# Minibinder replacements against 6-carboxy-5,6,7,8-tetrahydropterin synthase

Target, 6-carboxy-5,6,7,8-tetrahydropterin synthase from Bacillales: MKNEVSVCKIFQFDAAHQLIGHNGKCANVHGHTYKLEVVIRGKAYGPEDVSNEGFVMDFSDLKKIVNEVIIDKFDHAFLAAGNEPVLQTLESTGSKICIVGCRTTAENMSKYICFELIKANLPVWSIKLWETPTSWVEVFASDIDHKGPFYVQSGVCDYE

Starting binder: QPELSLIEQLEVIGNLIDSIAYFNPEKIERFADEAEAPVYNGDEGFDDEEAARILELVEEVREKLRRKQQ

Predicted complex (target, then binder):
Amino acid sequence: MKNEVSVCKIFQFDAAHQLIGHNGKCANVHGHTYKLEVVIRGKAYGPEDVSNEGFVMDFSDLKKIVNEVIIDKFDHAFLAAGNEPVLQTLESTGSKICIVGCRTTAENMSKYICFELIKANLPVWSIKLWETPTSWVEVFASDIDHKGPFYVQSGVCDYE
Amino acid sequence: QPELSLIEQLEVIGNLIDSIAYFNPEKIERFADEAEAPVYNGDEGFDDEEAARILELVEEVREKLRRKQQ
């Protein structure tokens, strides 16, 4: 696209989750430090907007939106599909719980994050979510349908 | 939705403490006390294996909680 540029800001949050029925270490409640890369794309402002000239978006504004929509909700939370038997126990512990409505795989979380940022009117190009220092998922805004995730019987979400 | 047994609940709480999610230490201490009391009082009818496991998990939860609060 002519005269467009991509800009990226990196975020971090700590969250716990459980993948019920998974064969492996993810079947128990456990946590990760996630790294989130948000790429937005657009034209830089021209001289007609002196305050914003040369920017696609002020990085402080990008930070505020992503923090409010994603980071502040997820950080130090148990991220839940909403069908986990553990939720009653977690409520009794005073834990921060965030219901995302789908099984909390990195793939589904990435789709959820991308959808929520698009809904917040960010010109998202892509996001990349690192579950570990060596493992990441990338989602492109063009692959996100306008419908959000919904819970299915198996606990797998499909974005349409 | 299915309910967790007391043993399963104690295991969840132990894993939660080791995770990164926020929790209320006073509520966990109360849960541990309430889980332990019926074992000593005999009120719930736990067999010897269940009772031993509950006490083990209660102590494990308390130890994890102490480490997190340092």

All structures and outcomes here were predicted by computation, and none was measured in an assay.

## Q1I and A21V

The Q1I/A21V mutant was strongly disfavored by the calculation relative to the starting binder. The binder's N-terminal Gln1 had grazed target Asn83 and Pro85, and its loop residue Ala21 had lain loosely against Ala16, His76, Ala77 and Phe78. The mutant could not be placed reliably, leaving no contacts to show which replacement mattered.

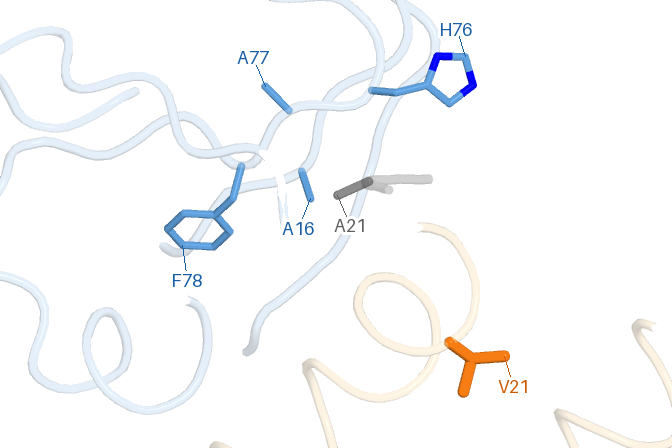
A21V overlaid on the earlier pose near target Ala16, His76, Ala77 and Phe78, with the old side chain gray, the new one orange and target residues blue. Each close-up shows one of several predicted models, with close polar atoms joined by dashes; the text counts only contacts that most of the models share.

## L4Y and F23Y

The calculation also strongly disfavored L4Y with F23Y. In the binder's loops, Leu4 had rested on target Pro85 and Val86, while Phe23 had skimmed Thr93, Gly94 and Ser95. Tyrosine may have suited Leu4's nonpolar patch poorly, but no dependable complex emerged to check this.

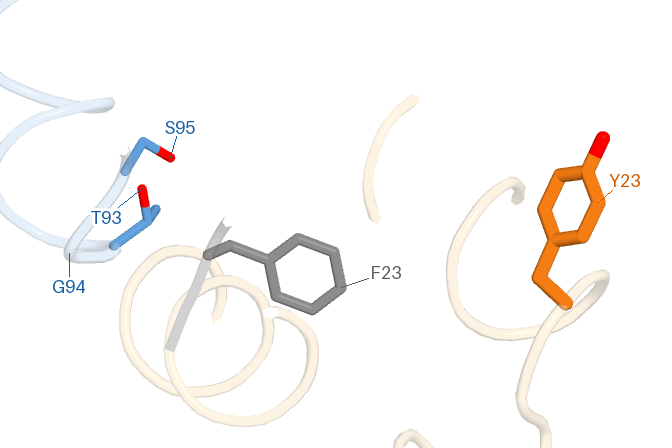
F23Y overlaid on the earlier pose beside target Thr93, Gly94 and Ser95.

## I20P and N24K

I20P with N24K was strongly favored and became the best design so far. In the binder's central loop, Ile20 had touched target Asp14 and His32, whereas Pro20 lay against Asp14, Ala15 and Gly31. Lys24 kept Asn24's backbone hydrogen bond with target Thr93, added contact with Gly94 and formed a salt bridge with Glu160. Proline may have stiffened the loop while lysine supplied a complementary charge, but their contributions were not separated.

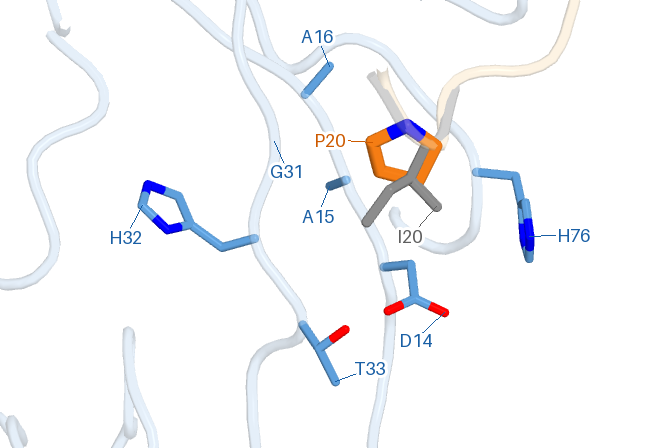
I20P near target Asp14, Ala15, Gly31 and His32.

## F23P

F23P was disfavored by the calculation. Proline sat more closely against target Ser95 than phenylalanine had, and binder residues 20 and 21 gained contacts. In the binder's first helix, however, Val12 lost target Thr89, and Leu16 lost Leu90 and Thr93. A second proline may have constrained the loop awkwardly.

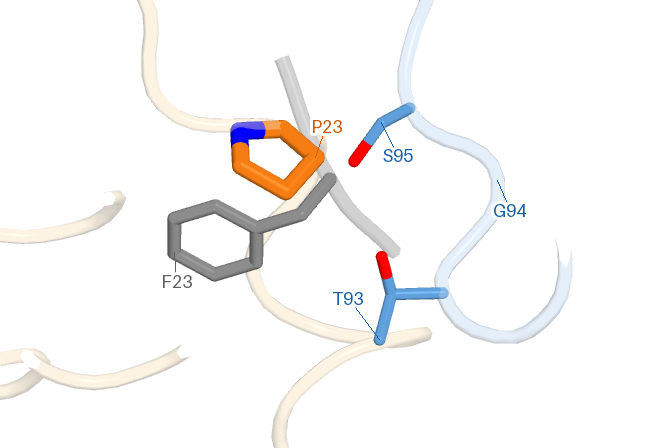
F23P beside target Thr93, Gly94 and Ser95.

## L4E and A21Y

Pairing L4E with A21Y gave a strongly disfavored mutant with no trustworthy placement. Glutamate put a charge where binder Leu4 had met the nonpolar target residues Pro85 and Val86. Tyrosine put a large ring where Ala21 had lightly touched target Ala16, His76, Ala77 and Phe78. Either mismatch could have been responsible.

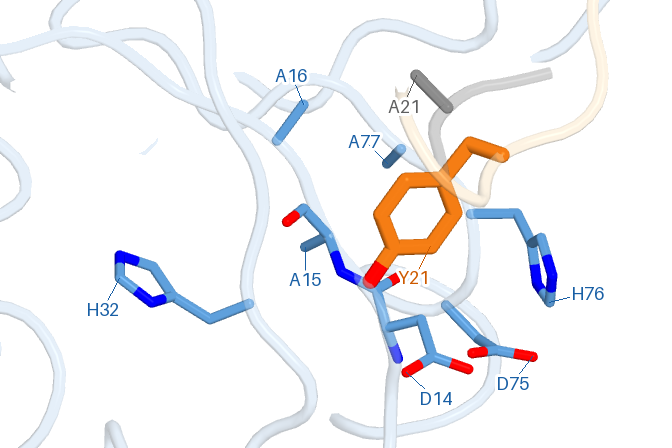
A21Y overlaid on the earlier pose near target Ala16, His76 and Ala77.

## F23Q and K24A

The calculation disfavored F23Q with K24A. Binder Gln23 met target His76 instead of the Thr93 to Ser95 stretch. Ala24 only brushed target Thr93 and Gly94, having lost both the backbone hydrogen bond and the Glu160 salt bridge, which plausibly contributed. As with F23P, binder Val12 and Leu16 lost contacts with the target helix.

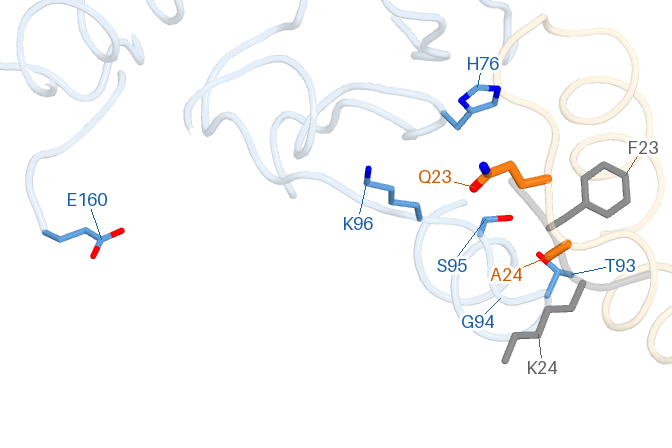
F23Q and K24A near target His76, Thr93, Gly94 and Glu160.

## F23T

F23T made no appreciable difference and was not kept. Binder Thr23 leaned on target His76, and Val12 moved from target Thr89 to Val29. Leu16 again lost target Leu90 and Thr93, so that loss alone could not explain the disfavored F23P and F23Q/K24A mutants. Position 23 apparently did not require an aromatic ring.

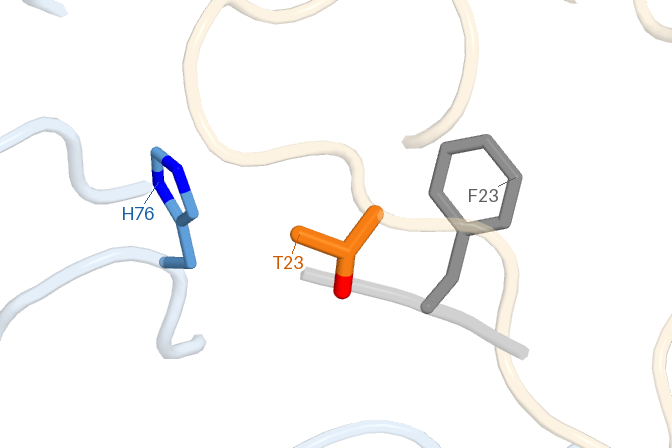
F23T beside target His76, with the old binder overlaid on the new pose.

## I13F and L16P

I13F combined with L16P was strongly disfavored, and its position on the target was uncertain. From the binder's first helix, Ile13 had contacted target Thr89 and Thr93, and Leu16 had contacted Leu90 and Thr93. Proline may have broken the binder helix, or phenylalanine may have crowded the threonines.

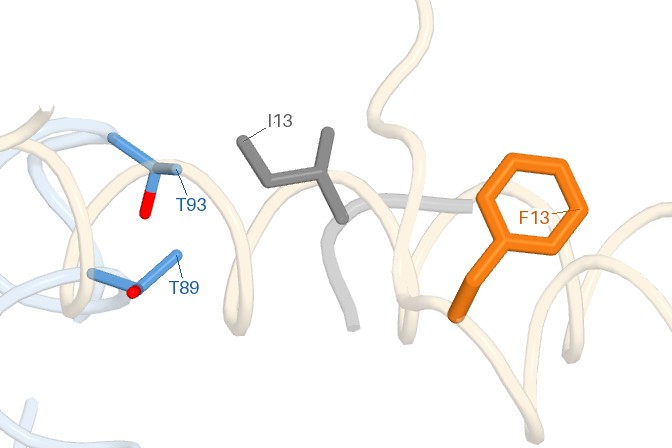
I13F overlaid on the earlier pose beside target Thr89 and Thr93.

## Q9N and P20I

The calculation strongly disfavored Q9N with P20I. In the binder's first helix, Asn9 kept Gln9's contact with target Thr89 and added a hydrogen bond to it. The restored Ile20 touched Asp14 but lacked proline's contacts with Ala15 and Gly31. This suggested that Pro20 mattered even with Lys24 present, although Q9N could not be excluded as a cause.

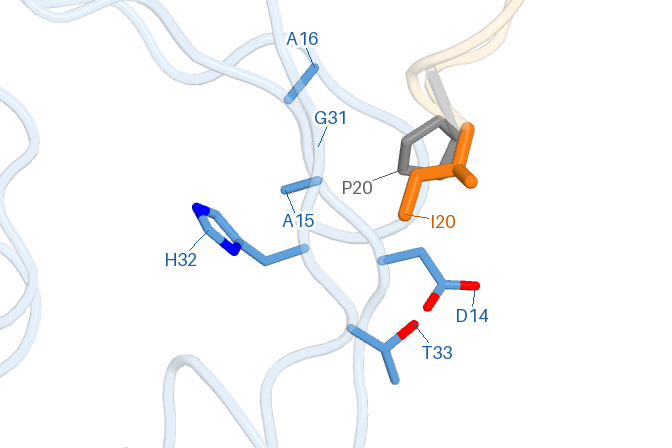
P20I near target Asp14, Ala15 and Gly31.

## P20V and K24I

P20V with K24I was strongly disfavored too, yielding no reliable complex. Valine removed the rigid ring that had fitted against target Asp14, Ala15 and Gly31, while isoleucine removed the charge that had paired with Glu160. Both residues branch close to the backbone, which may also have altered the binder loop.

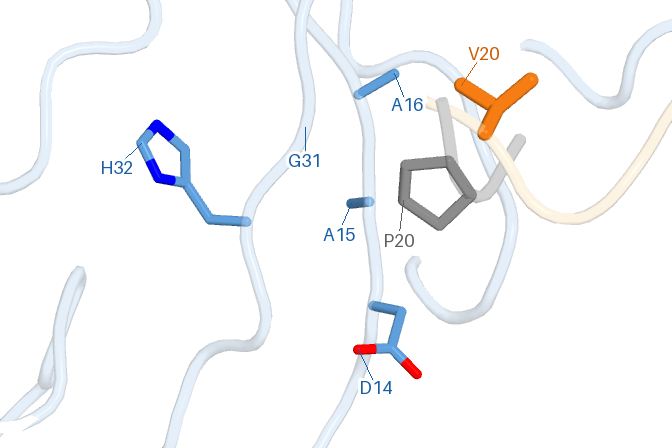
P20V overlaid on the earlier pose near target Asp14, Ala15 and Gly31.

## N15Q and Y22P

Together, N15Q and Y22P were strongly disfavored by the calculation. In the binder's first helix, Gln15 kept Asn15's contact with target Val29, hydrogen bonded to its backbone and reached Asn28. In the loop, Pro22 still touched target His76 and Lys96 and bonded to Ser95, but Tyr22's backbone hydrogen bond with His76 disappeared. Proline has no amide hydrogen to donate, which could explain that loss.

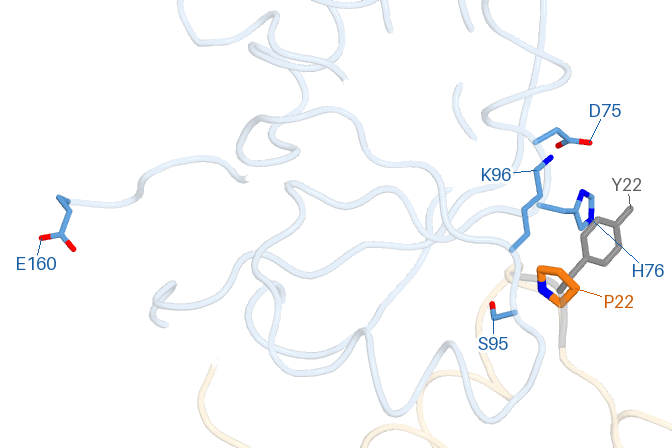
Y22P near target His76, Ser95 and Lys96.

## N15Q

On its own, N15Q was favored and became the best design so far. The longer side chain again reached target Asn28 and hydrogen bonded to the Val29 backbone, apparently outweighing binder Val12's lost contact with Thr89. This result pointed to Y22P as the harmful replacement in the preceding mutant.

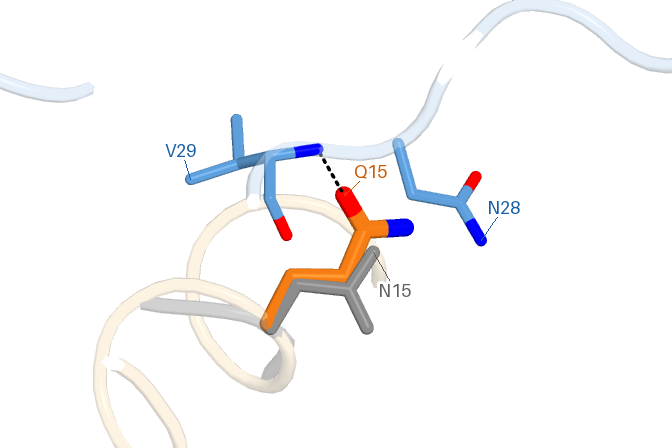
N15Q beside target Asn28 and Val29.

## L16D and I28S

The calculation strongly disfavored L16D with I28S and could not settle on a placement. Binder Leu16 had lain against target Leu90 and Thr93, and Ile28, in the second helix, had also touched Thr93. Charged and polar side chains probably matched this largely nonpolar contact poorly, though neither was tested alone.

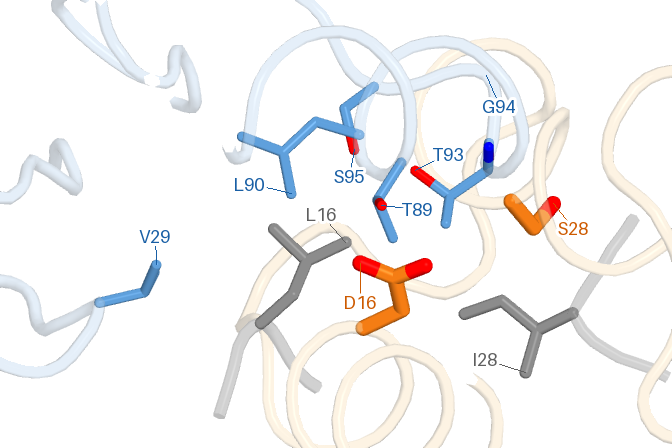
L16D and I28S overlaid on the earlier pose near target Leu90 and Thr93.

## A21V and I28V

A21V with I28V was favored, and both were carried forward in the best design so far. Binder Val21 nestled against target Ala77 and Phe78, which alanine had only grazed, while Val28 kept the Thr93 contact. Binder Tyr22 traded its hydrogen bond to target Ser95 for a backbone bond with Lys96, Phe23 settled on Ser95, and Gln15 gained a hydrogen bond to Asn28 while easing off Val29.

Better filling at position 21 was a plausible, unisolated cause. A21V had also appeared in the strongly disfavored first mutant, so its effect may have depended on the surrounding sequence, or Q1I may have been the problem there.

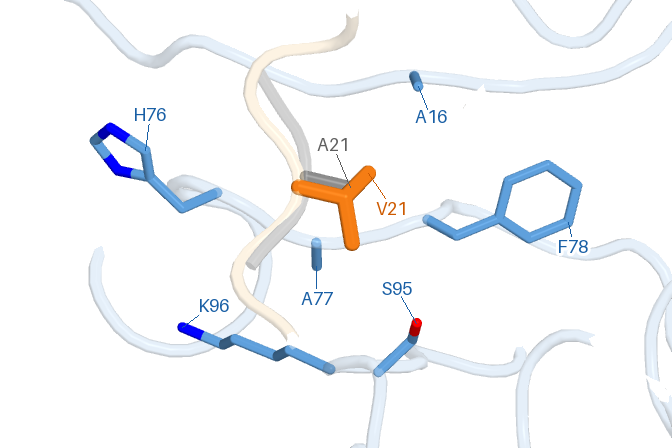
A21V near target Ala16, His76, Ala77 and Phe78.

## I13V

The calculation was indifferent to I13V, and Ile13 stayed. The shorter valine still touched target Thr93 but no longer reached Thr89, and binder Lys27 lost target Ser92. Those contacts seemed dispensable here.

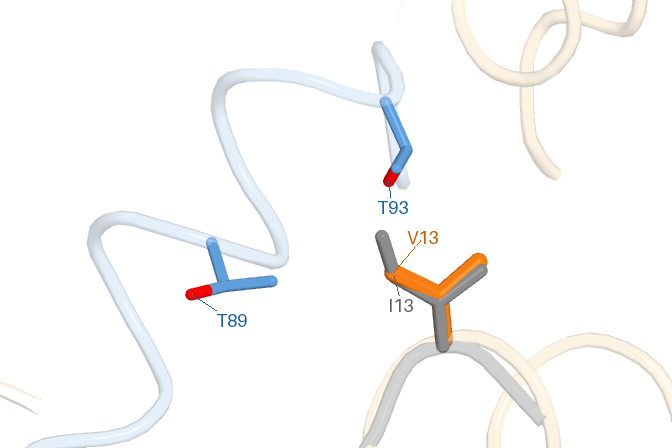
I13V beside target Thr89 and Thr93.

## Q15W

Q15W was neither favored nor disfavored, so Gln15 was retained. Tryptophan gave up the hydrogen bonds to target Asn28 and Val29 and instead lay against Ala16, Val29 and His30. Binder Val12 regained target Thr89, while Pro20 lost Gly31. The broad ring's packing may have compensated for the lost polar bonds.

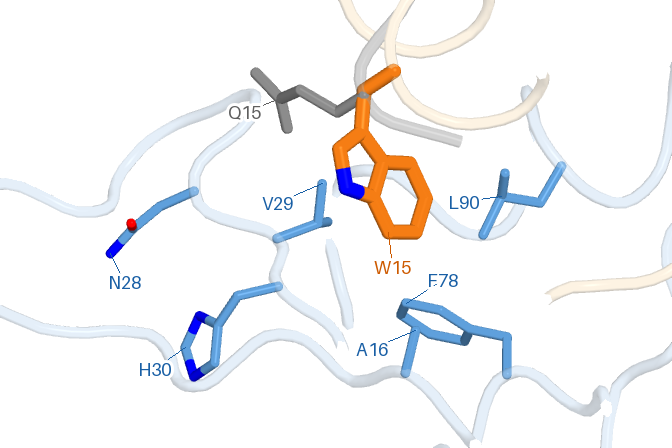
Q15W near target Ala16, Asn28, Val29 and His30.

## I13A and V21A

Shortening two side chains with I13A and V21A was disfavored. Binder Ala13 lost target Thr93 and only skimmed Thr89, while Ala21 kept Phe78 but lost Ala77. Binder Gln9, Phe23 and Lys27 also lost contacts, though Val12, Gln15 and Leu16 gained some. Reduced nonpolar filling at either replaced position could have explained the result.

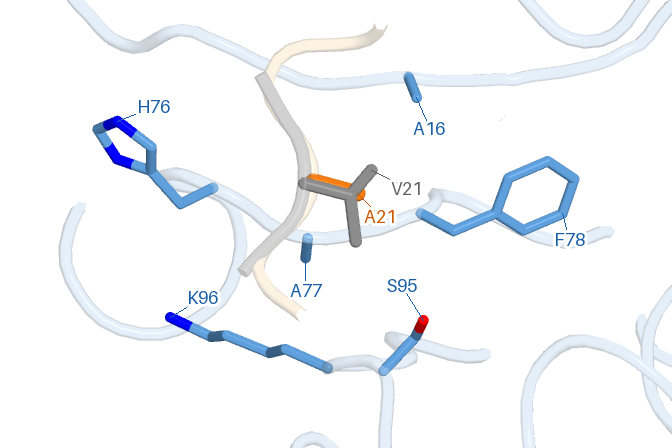
V21A near target Ala77 and Phe78.

## Q9A and K27R

Q9A with K27R left the prediction essentially unchanged and was not adopted. Binder Ala9 still touched target Thr89. In the second helix, Arg27 kept lysine's charge and its contacts with target Ser92 and Thr93, and also reached Gly94. Both positions appeared tolerant of these replacements.

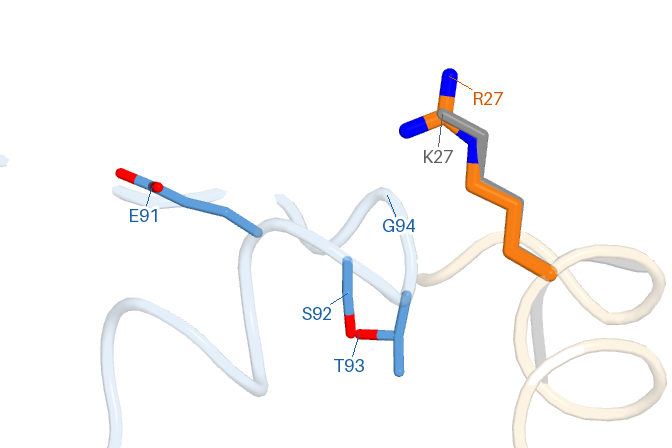
K27R beside target Ser92, Thr93 and Gly94.

## The final design

The best design overall carried N15Q, I20P, A21V, N24K and I28V. It was strongly favored over the starting binder, and its interface was predicted with confidence.

Final binder: QPELSLIEQLEVIGQLIDSPVYFKPEKVERFADEAEAPVYNGDEGFDDEEAARILELVEEVREKLRRKQQ

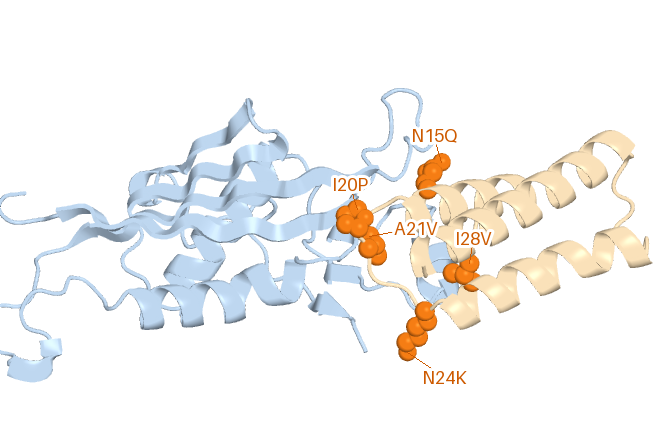
The final complex, with the target pale blue, the binder pale orange and side chains that differ from the start as orange spheres.

## What the target wants from a binder

The predictions favored a closely fitting central loop in the binder. Pro20 lay against target Asp14, Ala15 and Gly31, and the modest nonpolar Val21 against Ala77 and Phe78. Tyr22 made backbone hydrogen bonds with target His76 and Lys96 and also touched Tyr159. Lys24 bonded through its backbone to target Thr93, but its Glu160 salt bridge was absent from the final model, leaving the value of its charge uncertain.

Along the target helix from Val86 to Thr93, the favored designs kept aliphatic side chains at binder positions 4, 12, 13, 16 and 28. At position 15, facing the target's Asn28 and Val29 loop, glutamine was preferred to asparagine, and tryptophan did about as well. Val13, Thr23 and the Ala9/Arg27 pair were tolerated.

The predictions argued most directly against proline at binder positions 22 and 23. Evidence from double mutants also cautioned against replacing Pro20 or Lys24, putting proline or aspartate at 16, glutamate or tyrosine at 4, tyrosine at 21 or serine at 28, and trimming both 13 and 21 to alanine.